# Substitutions in a nanobody against a Deefgea cupredoxin domain-containing protein

The nanobody covers a glutamate-rich surface of strands and loops on its target, a cupredoxin domain-containing protein from Deefgea.

Target sequence: MAVLLLSASLVRAADVVKLKMTSTDGKLGPLRLEAAAGKALEIMVVSAGKTVMEFESKPLTFEQNIAAGKTKVIQVKALAAGEYTLVDELNEEKASAQGVLVVK

Starting nanobody: QVQLQESGGGLVQAGGSLRLSCAASGNLSRMKRMGWYRQAPGKERELVAGIYRDGSTIYADSVKGRFTISRDNAKNTVYLQMNSLKPEDTAVYYCAVRLYRILPGTYSPAYWGQGTQVTVSS

Backbone model:
Amino acid sequence: MAVLLLSASLVRAADVVKLKMTSTDGKLGPLRLEAAAGKALEIMVVSAGKTVMEFESKPLTFEQNIAAGKTKVIQVKALAAGEYTLVDELNEEKASAQGVLVVK
Amino acid sequence: QVQLQESGGGLVQAGGSLRLSCAASGNLSRMKRMGWYRQAPGKERELVAGIYRDGSTIYADSVKGRFTISRDNAKNTVYLQMNSLKPEDTAVYYCAVRLYRILPGTYSPAYWGQGTQVTVSS
Repeated sequence: MAVLLLSASLVRAADVVKLKMTSTDGKLGPLRLEAAAGKALEIMVVSAGKTVMEFESKPLTFEQNIAAGKTKVIQVKALAAGEYTLVDELNEEKASAQGVLVVK
Repeated sequence: QVQLQESGGGLVQAGGSLRLSCAASGNLSRMKRMGWYRQAPGKERELVAGIYRDGSTIYADSVKGRFTISRDNAKNTVYLQMNSLKPEDTAVYYCAVRLYRILPGTYSPAYWGQGTQVTVSS
């Protein structure tokens, strides 16, 4: 049934919340990301500084090194409402390196 | 599980040199990065230099060309050679070790030395 298959294909596989975070040598922008609960996420992480970004989240259970000048997209399963810390671990002692993903 | 002992700090005139050492003991099988941070009065502790498991190195922009980090794997010791010192380099210097986490959802362990004072006079 072409109509049923078209209806299934019109449920977008890209019904994924897309977010972006940039680090410039431990200065994150933005410090706060927001997403709706229950949707998968893609976080585009841009390492825009002169040093590597050690992008890490304990509650999201990932750690990714992103070389200076490079970008990685991080896939995140749908999350319950809550706050999920994001950090550039290399610069973790600085407030500018301590971000949050808020899921509502 | 990891203990760090810094040495080599002191008082030096601007333009001078110091070499810091950090001897690490304990289980370093999961070492991710070793390195040096510093903290001047009233400022946040900041990265100075790091050396990763694969031997690659990183430096804060303010110290590039003047400081060199190296590691002696046989002794589990990391060094910071500090040349062309400036008064702005005055700080407590801390050795740090970061390990890979063992299990997802746990902390990536970090261990810190007690710090060694470096004072650069004009």

Numbering runs sequentially along each chain, without an antibody scheme. The target presents acidic Glu54, Glu56, Glu63, Glu89, Glu92 and Glu93, along with nonpolar Val52 and Leu90. Every structure and outcome here is computed, with nothing measured in a laboratory. Each step alters the current lead, the best nanobody so far, and is compared with it.

## Step 1: Arginine 98 to tyrosine

This substitution is predicted to make the nanobody bind far worse. In CDR3, Arg98 forms salt bridges with target Glu89 and Glu92. Neutral tyrosine cannot replace that charge, which may explain why the variant has no reliable pose.

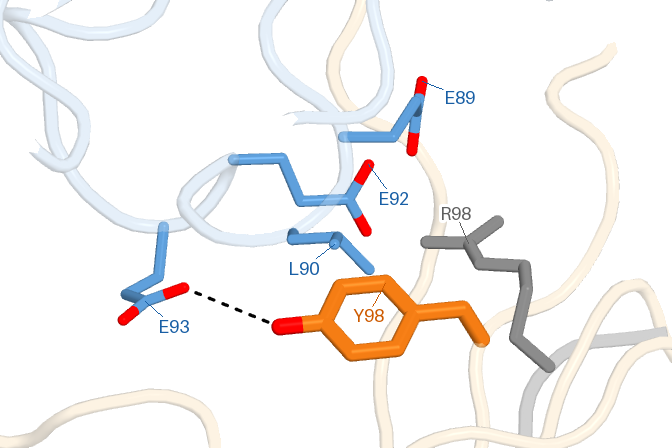
Arginine 98 (gray) to tyrosine (orange), with target Glu89, Leu90, Glu92 and Glu93 (blue). Dashes in these pictures mark polar contacts in a single prediction; a bond that most other predictions lack is treated as absent in the text.

## Step 2: Tyrosine 52 to asparagine, serine 108 to asparagine

The pair renders the binder far less potent in the model. Tyr52 packs against target Val52 and Glu54 and hydrogen-bonds to the latter, while Ser108 bonds to target Glu89. The variant's placement is uncertain, and this step cannot separate the two effects.

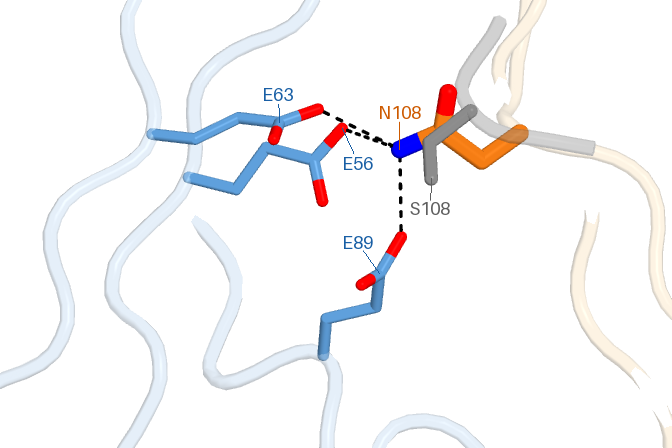
Serine 108 to asparagine, with target Glu56, Glu63 and Glu89.

## Step 3: Isoleucine 58 to tyrosine, tyrosine 100 to histidine

Together these are predicted to enhance affinity, and both are carried forward. Ile58 rests against target Leu90, whereas the larger Tyr58 also reaches target Val52. Either residue at 100 only grazes target Glu63.

Binder Arg33 and Arg45 gain salt bridges to target Glu89 and Glu93 respectively, although Ser108 loses its hydrogen bond. Broader nonpolar packing plausibly helps, but neither substitution is tested alone here.

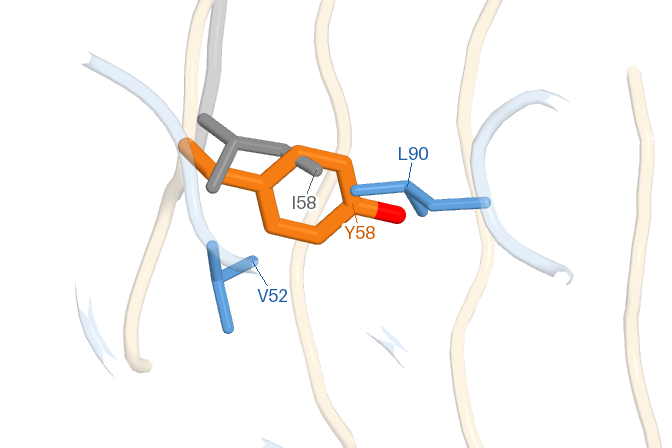
Isoleucine 58 to tyrosine, with target Val52 and Leu90.

## Step 4: Serine 108 to asparagine

This change makes the modelled nanobody bind better and joins the current lead. Ser108 only brushes target Glu89, while asparagine's longer amide hydrogen-bonds to both Glu63 and Glu89. The backbone of binder Gly105 also gains bonds to target Lys58 and Thr61. The loss in step 2 therefore probably comes from position 52.

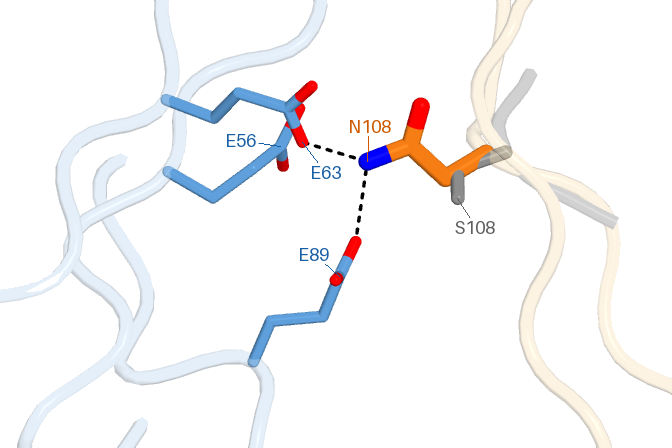
Serine 108 to asparagine, beside target Glu56, Glu63 and Glu89.

## Step 5: Tyrosine 52 to alanine, tyrosine 107 to asparagine

These substitutions leave the binder with far lower predicted potency. Ala52 loses tyrosine's packing and hydrogen bond with target Glu54, while Asn107 trades packing against target Lys58 for a hydrogen bond. Removing either ring could be costly.

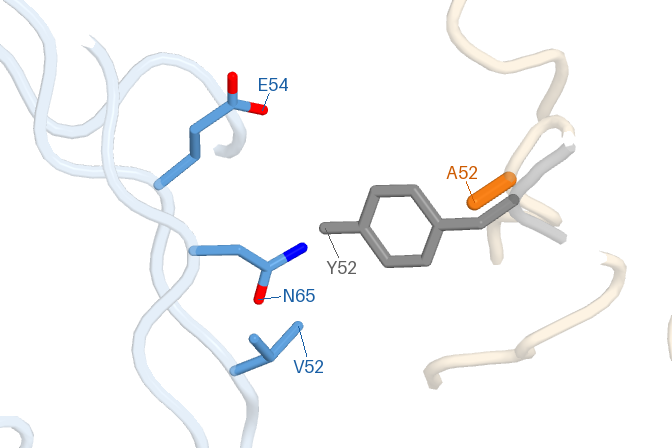
Tyrosine 52 to alanine, with target Val52, Glu54 and Asn65.

## Step 6: Arginine 33 to tyrosine, alanine 110 to serine

The combination is predicted to reduce affinity sharply. In CDR1, Arg33 bridges target Glu54 and Glu89 and lies against Leu90, whereas binder Ala110 has no lasting contact. No dependable pose emerges, so the lost charge is only a likely cause.

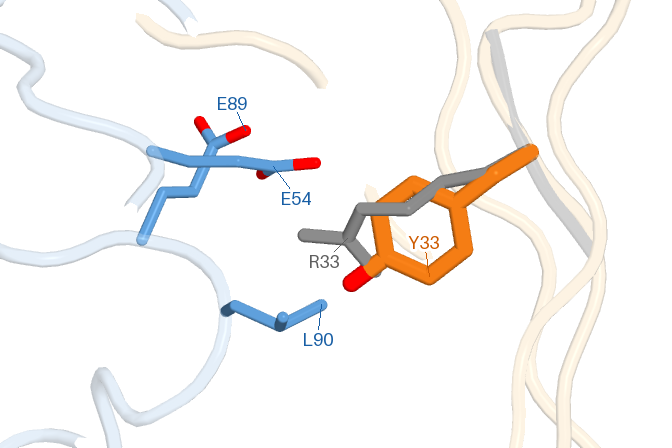
Arginine 33 to tyrosine, overlaid on the earlier pose, with target Glu54, Glu89 and Leu90.

## Step 7: Lysine 32 to tyrosine, arginine 33 to leucine

This pair is expected to make the nanobody bind far worse. Lys32 forms salt bridges with target Glu54, Glu63 and Glu89, two of which also pair with binder Arg33. The variant cannot be placed reliably, plausibly because two positive charges facing this acidic cluster are gone.

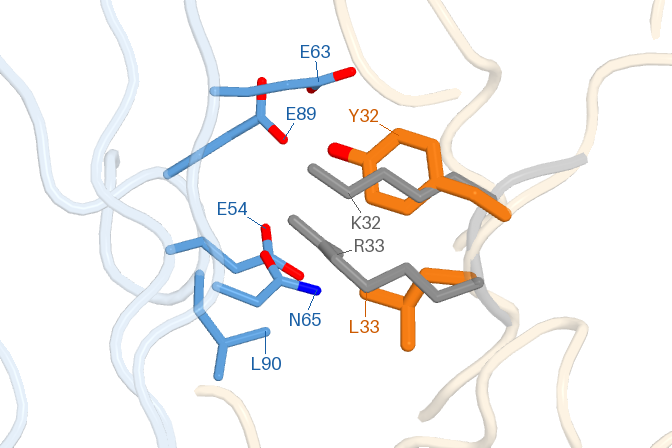
Lysine 32 to tyrosine and arginine 33 to leucine, overlaid on the earlier pose, with target Glu54, Glu63 and Glu89.

## Step 8: Tyrosine 52 to phenylalanine

Phenylalanine renders the binder far less potent in the prediction. Lacking the hydroxyl that bonds to target Glu54, the ring sits against target Val52 and Asn65 instead. Binder His100 loses a hydrogen bond that it makes to target Glu63 in the current lead, and Gly105 loses both backbone bonds. A ring alone appears insufficient.

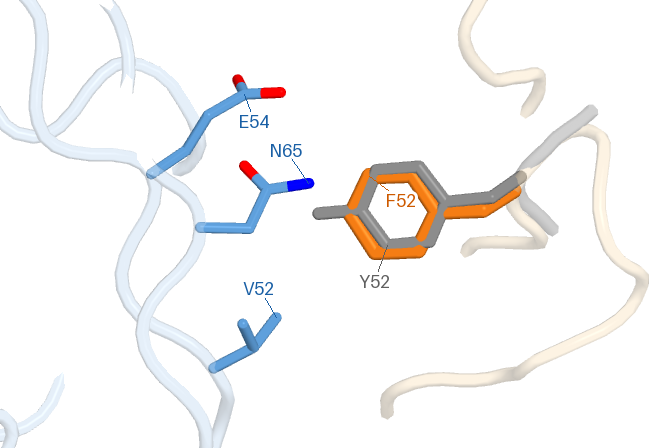
Tyrosine 52 to phenylalanine, with target Val52, Glu54 and Asn65.

## Step 9: Tyrosine 52 to serine, threonine 106 to serine

These changes are predicted to reduce affinity greatly. Ser52 has a hydroxyl but makes no stable contact, probably being too short to reach target Glu54. Position 106 skims target Lys58 before and after, so suspicion falls on position 52.

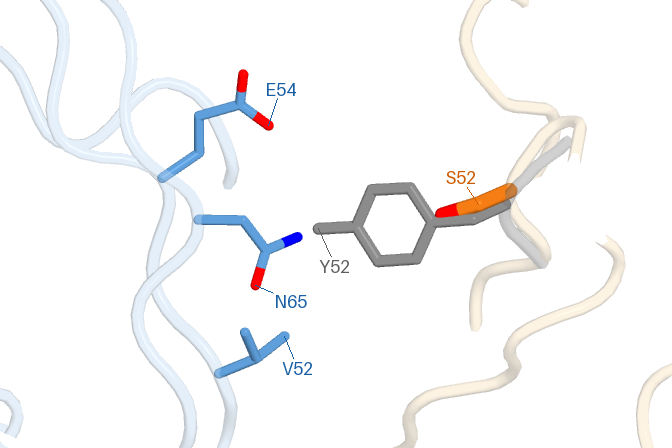
Tyrosine 52 to serine, with target Val52, Glu54 and Asn65.

## Step 10: Arginine 101 to serine, proline 104 to histidine

The two make the modelled nanobody bind worse. Arg101's salt bridge to target Glu56 disappears, as do Pro104's packing against target Thr61 and binder Gly105's backbone bonds. Lost charge, lost loop rigidity or both may be responsible.

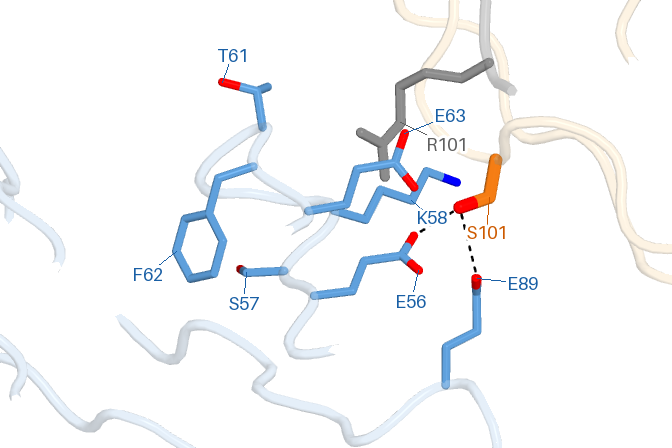
Arginine 101 to serine, with target residues including Glu56, Thr61 and Glu63.

## Step 11: Arginine 33 to tyrosine, tyrosine 107 to glycine

This combination leaves computed potency far lower. It removes the charge facing target Glu54 and Glu89 and the ring resting on target Lys58, and no trustworthy pose results. All three variants lacking Arg33 fare badly, though each carries a second substitution.

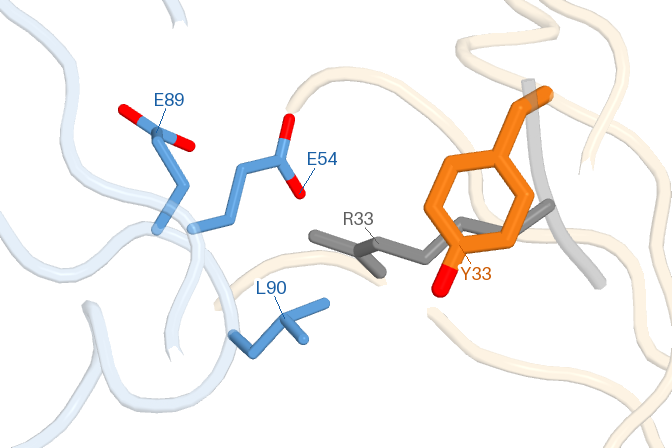
Arginine 33 to tyrosine, with target Glu54, Glu89 and Leu90.

## Step 12: Leucine 103 to serine, asparagine 108 to serine

The pair is predicted to reduce affinity. Position 103 has no persistent contact in either form, while Ser108 gives up asparagine's hydrogen bonds to target Glu63 and Glu89. This agrees with step 4, although position 103 may contribute.

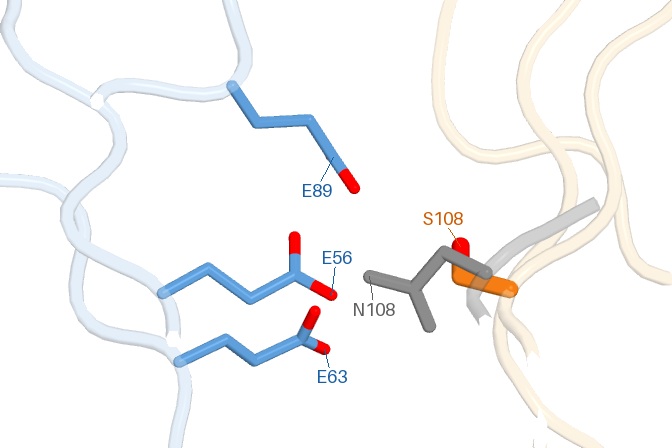
Asparagine 108 to serine, with target Glu56, Glu63 and Glu89.

## Step 13: Glycine 105 to valine

Valine is expected to make the nanobody bind worse. Glycine's backbone bonds to target Lys58 and Thr61 vanish, along with the packing of binder Pro104 and Tyr107. The loop may need a shape or close approach that a side chain hinders.

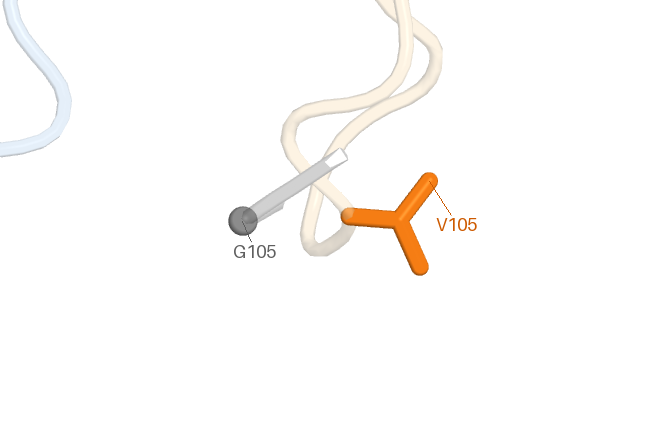
Glycine 105 to valine, with the old binder overlaid on the new pose and no target residue near enough to draw.

## Step 14: Tyrosine 52 to histidine

Histidine renders the binder far less potent in the model. It hydrogen-bonds to target Glu54 and Asn65 but lacks tyrosine's packing against Glu54. The contacts do not readily explain so large a loss.

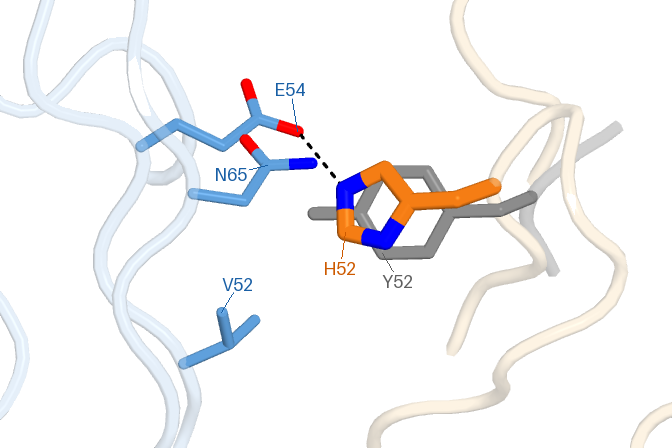
Tyrosine 52 to histidine, with target Val52, Glu54 and Asn65.

## Step 15: Glycine 105 to alanine

Alanine is predicted to reduce affinity. The backbone bonds to target Lys58 and Thr61 again disappear, with the neighbouring packing. Even a methyl group seems too much here.

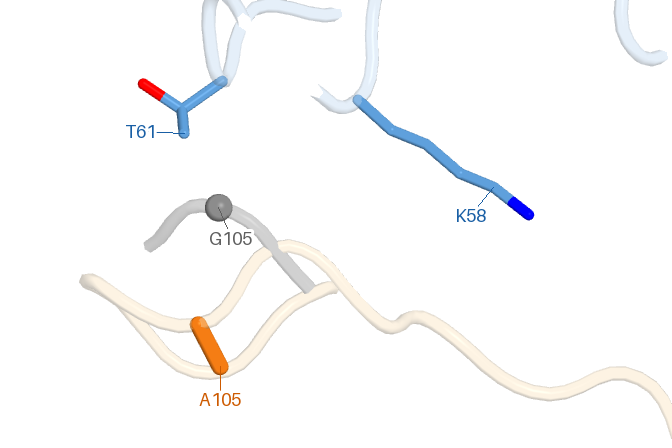
Glycine 105 to alanine, with target Lys58 and Thr61.

## Step 16: Asparagine 108 to arginine

This substitution makes the modelled nanobody bind worse. Arginine replaces two hydrogen bonds with salt bridges to target Glu56, Glu63 and Glu89, but binder His100 and Gly105 lose their bonds. Its bulk may disturb CDR3 more than its charge helps.

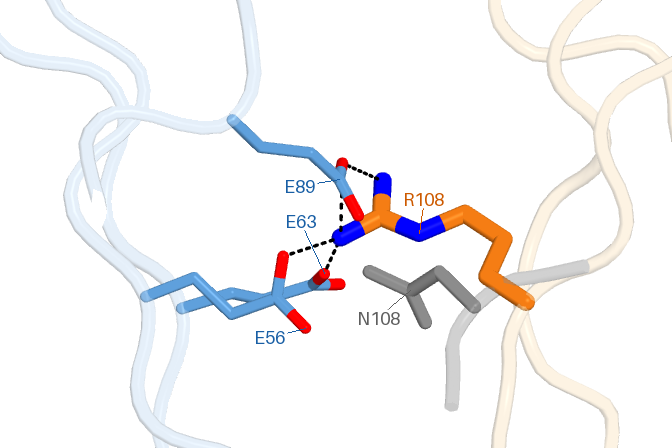
Asparagine 108 to arginine, with target Glu56, Glu63 and Glu89.

## Step 17: Tyrosine 58 to leucine

Leucine leaves the binder with far lower predicted potency. Like the original isoleucine, it touches target Leu90 but misses Val52. Binder Lys64 also loses its bond to the backbone of target Lys50. Tyrosine's reach seems to matter beyond simple hydrophobicity.

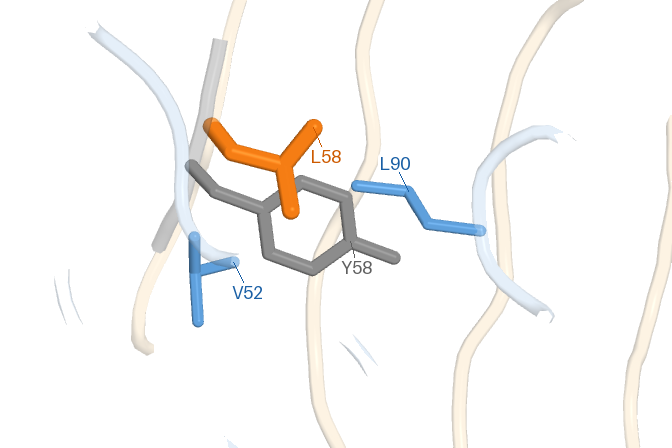
Tyrosine 58 to leucine, with target Val52 and Leu90.

## Step 18: Tyrosine 52 to lysine

Lysine is predicted to reduce affinity steeply. It could in principle pair with target Glu54, tyrosine's partner, yet no convincing pose forms. A flexible cation apparently cannot replace the rigid ring and hydroxyl.

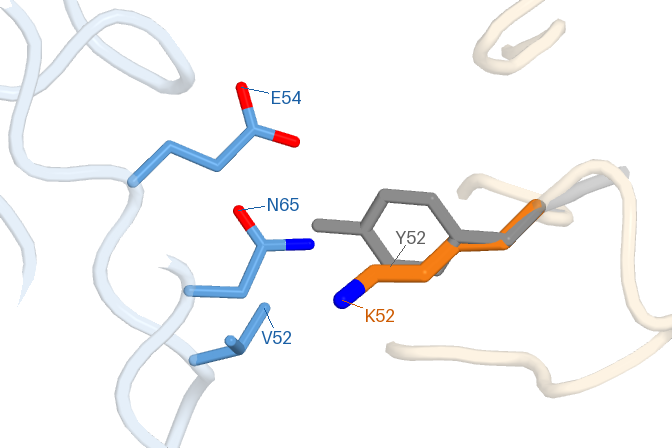
Tyrosine 52 to lysine, overlaid on the earlier pose, with target Val52, Glu54 and Asn65.

## Step 19: Tyrosine 52 to serine

Serine alone is expected to make the nanobody bind far worse. Position 52 loses its hold on target Glu54, and binder Arg33 stops packing there too. This substitution would suffice to explain step 9.

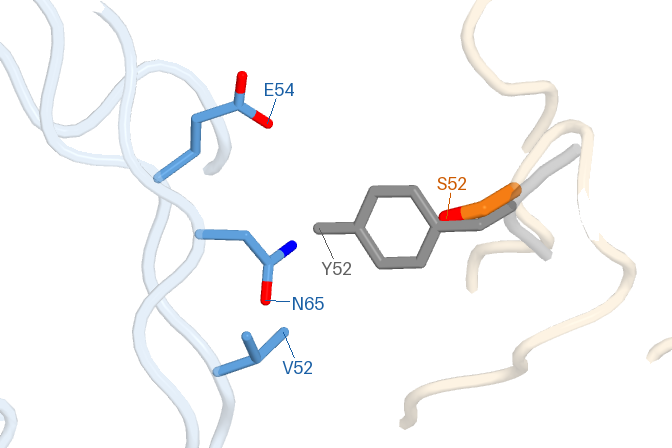
Tyrosine 52 to serine, shown with target Val52, Glu54 and Asn65.

## What this target wants from a binder

The best design comes from step 4, with far better predicted binding than the start. It carries isoleucine 58 to tyrosine, tyrosine 100 to histidine and serine 108 to asparagine.

Final nanobody: QVQLQESGGGLVQAGGSLRLSCAASGNLSRMKRMGWYRQAPGKERELVAGIYRDGSTYYADSVKGRFTISRDNAKNTVYLQMNSLKPEDTAVYYCAVRLHRILPGTYNPAYWGQGTQVTVSS

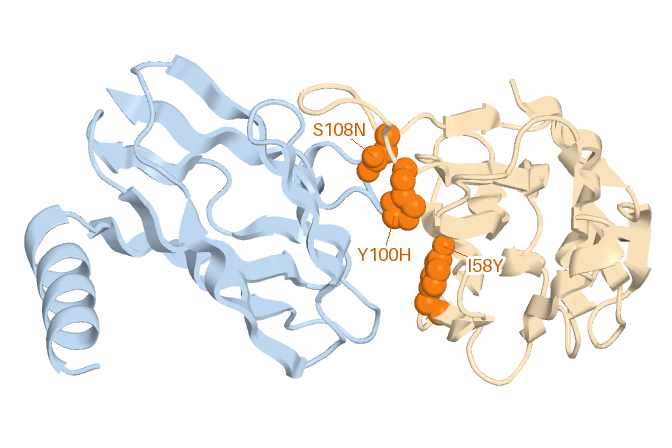
The final complex, with the target pale blue, the binder pale orange and substituted side chains as orange spheres.

The predictions favor positive charges facing the target's glutamates. The evidence is clearest for binder Arg98, since Lys32, Arg33 and Arg101 change only in paired substitutions. They also favor two CDR2 tyrosines: Tyr52 to pack against and hydrogen-bond to target Glu54, and Tyr58 to span target Val52 and Leu90.

In CDR3, they favor a compact amide at 108 for target Glu63 and Glu89, and glycine at 105 for backbone bonds to target Lys58 and Thr61. Binder His100 also bonds to target Glu63, but its own contribution is untested.

The predictions argue against removing those positive charges, replacing either CDR2 tyrosine or adding a side chain at 105. Even on this acidic surface they disfavor arginine at 108, where new salt bridges come with the loss of neighbouring hydrogen bonds.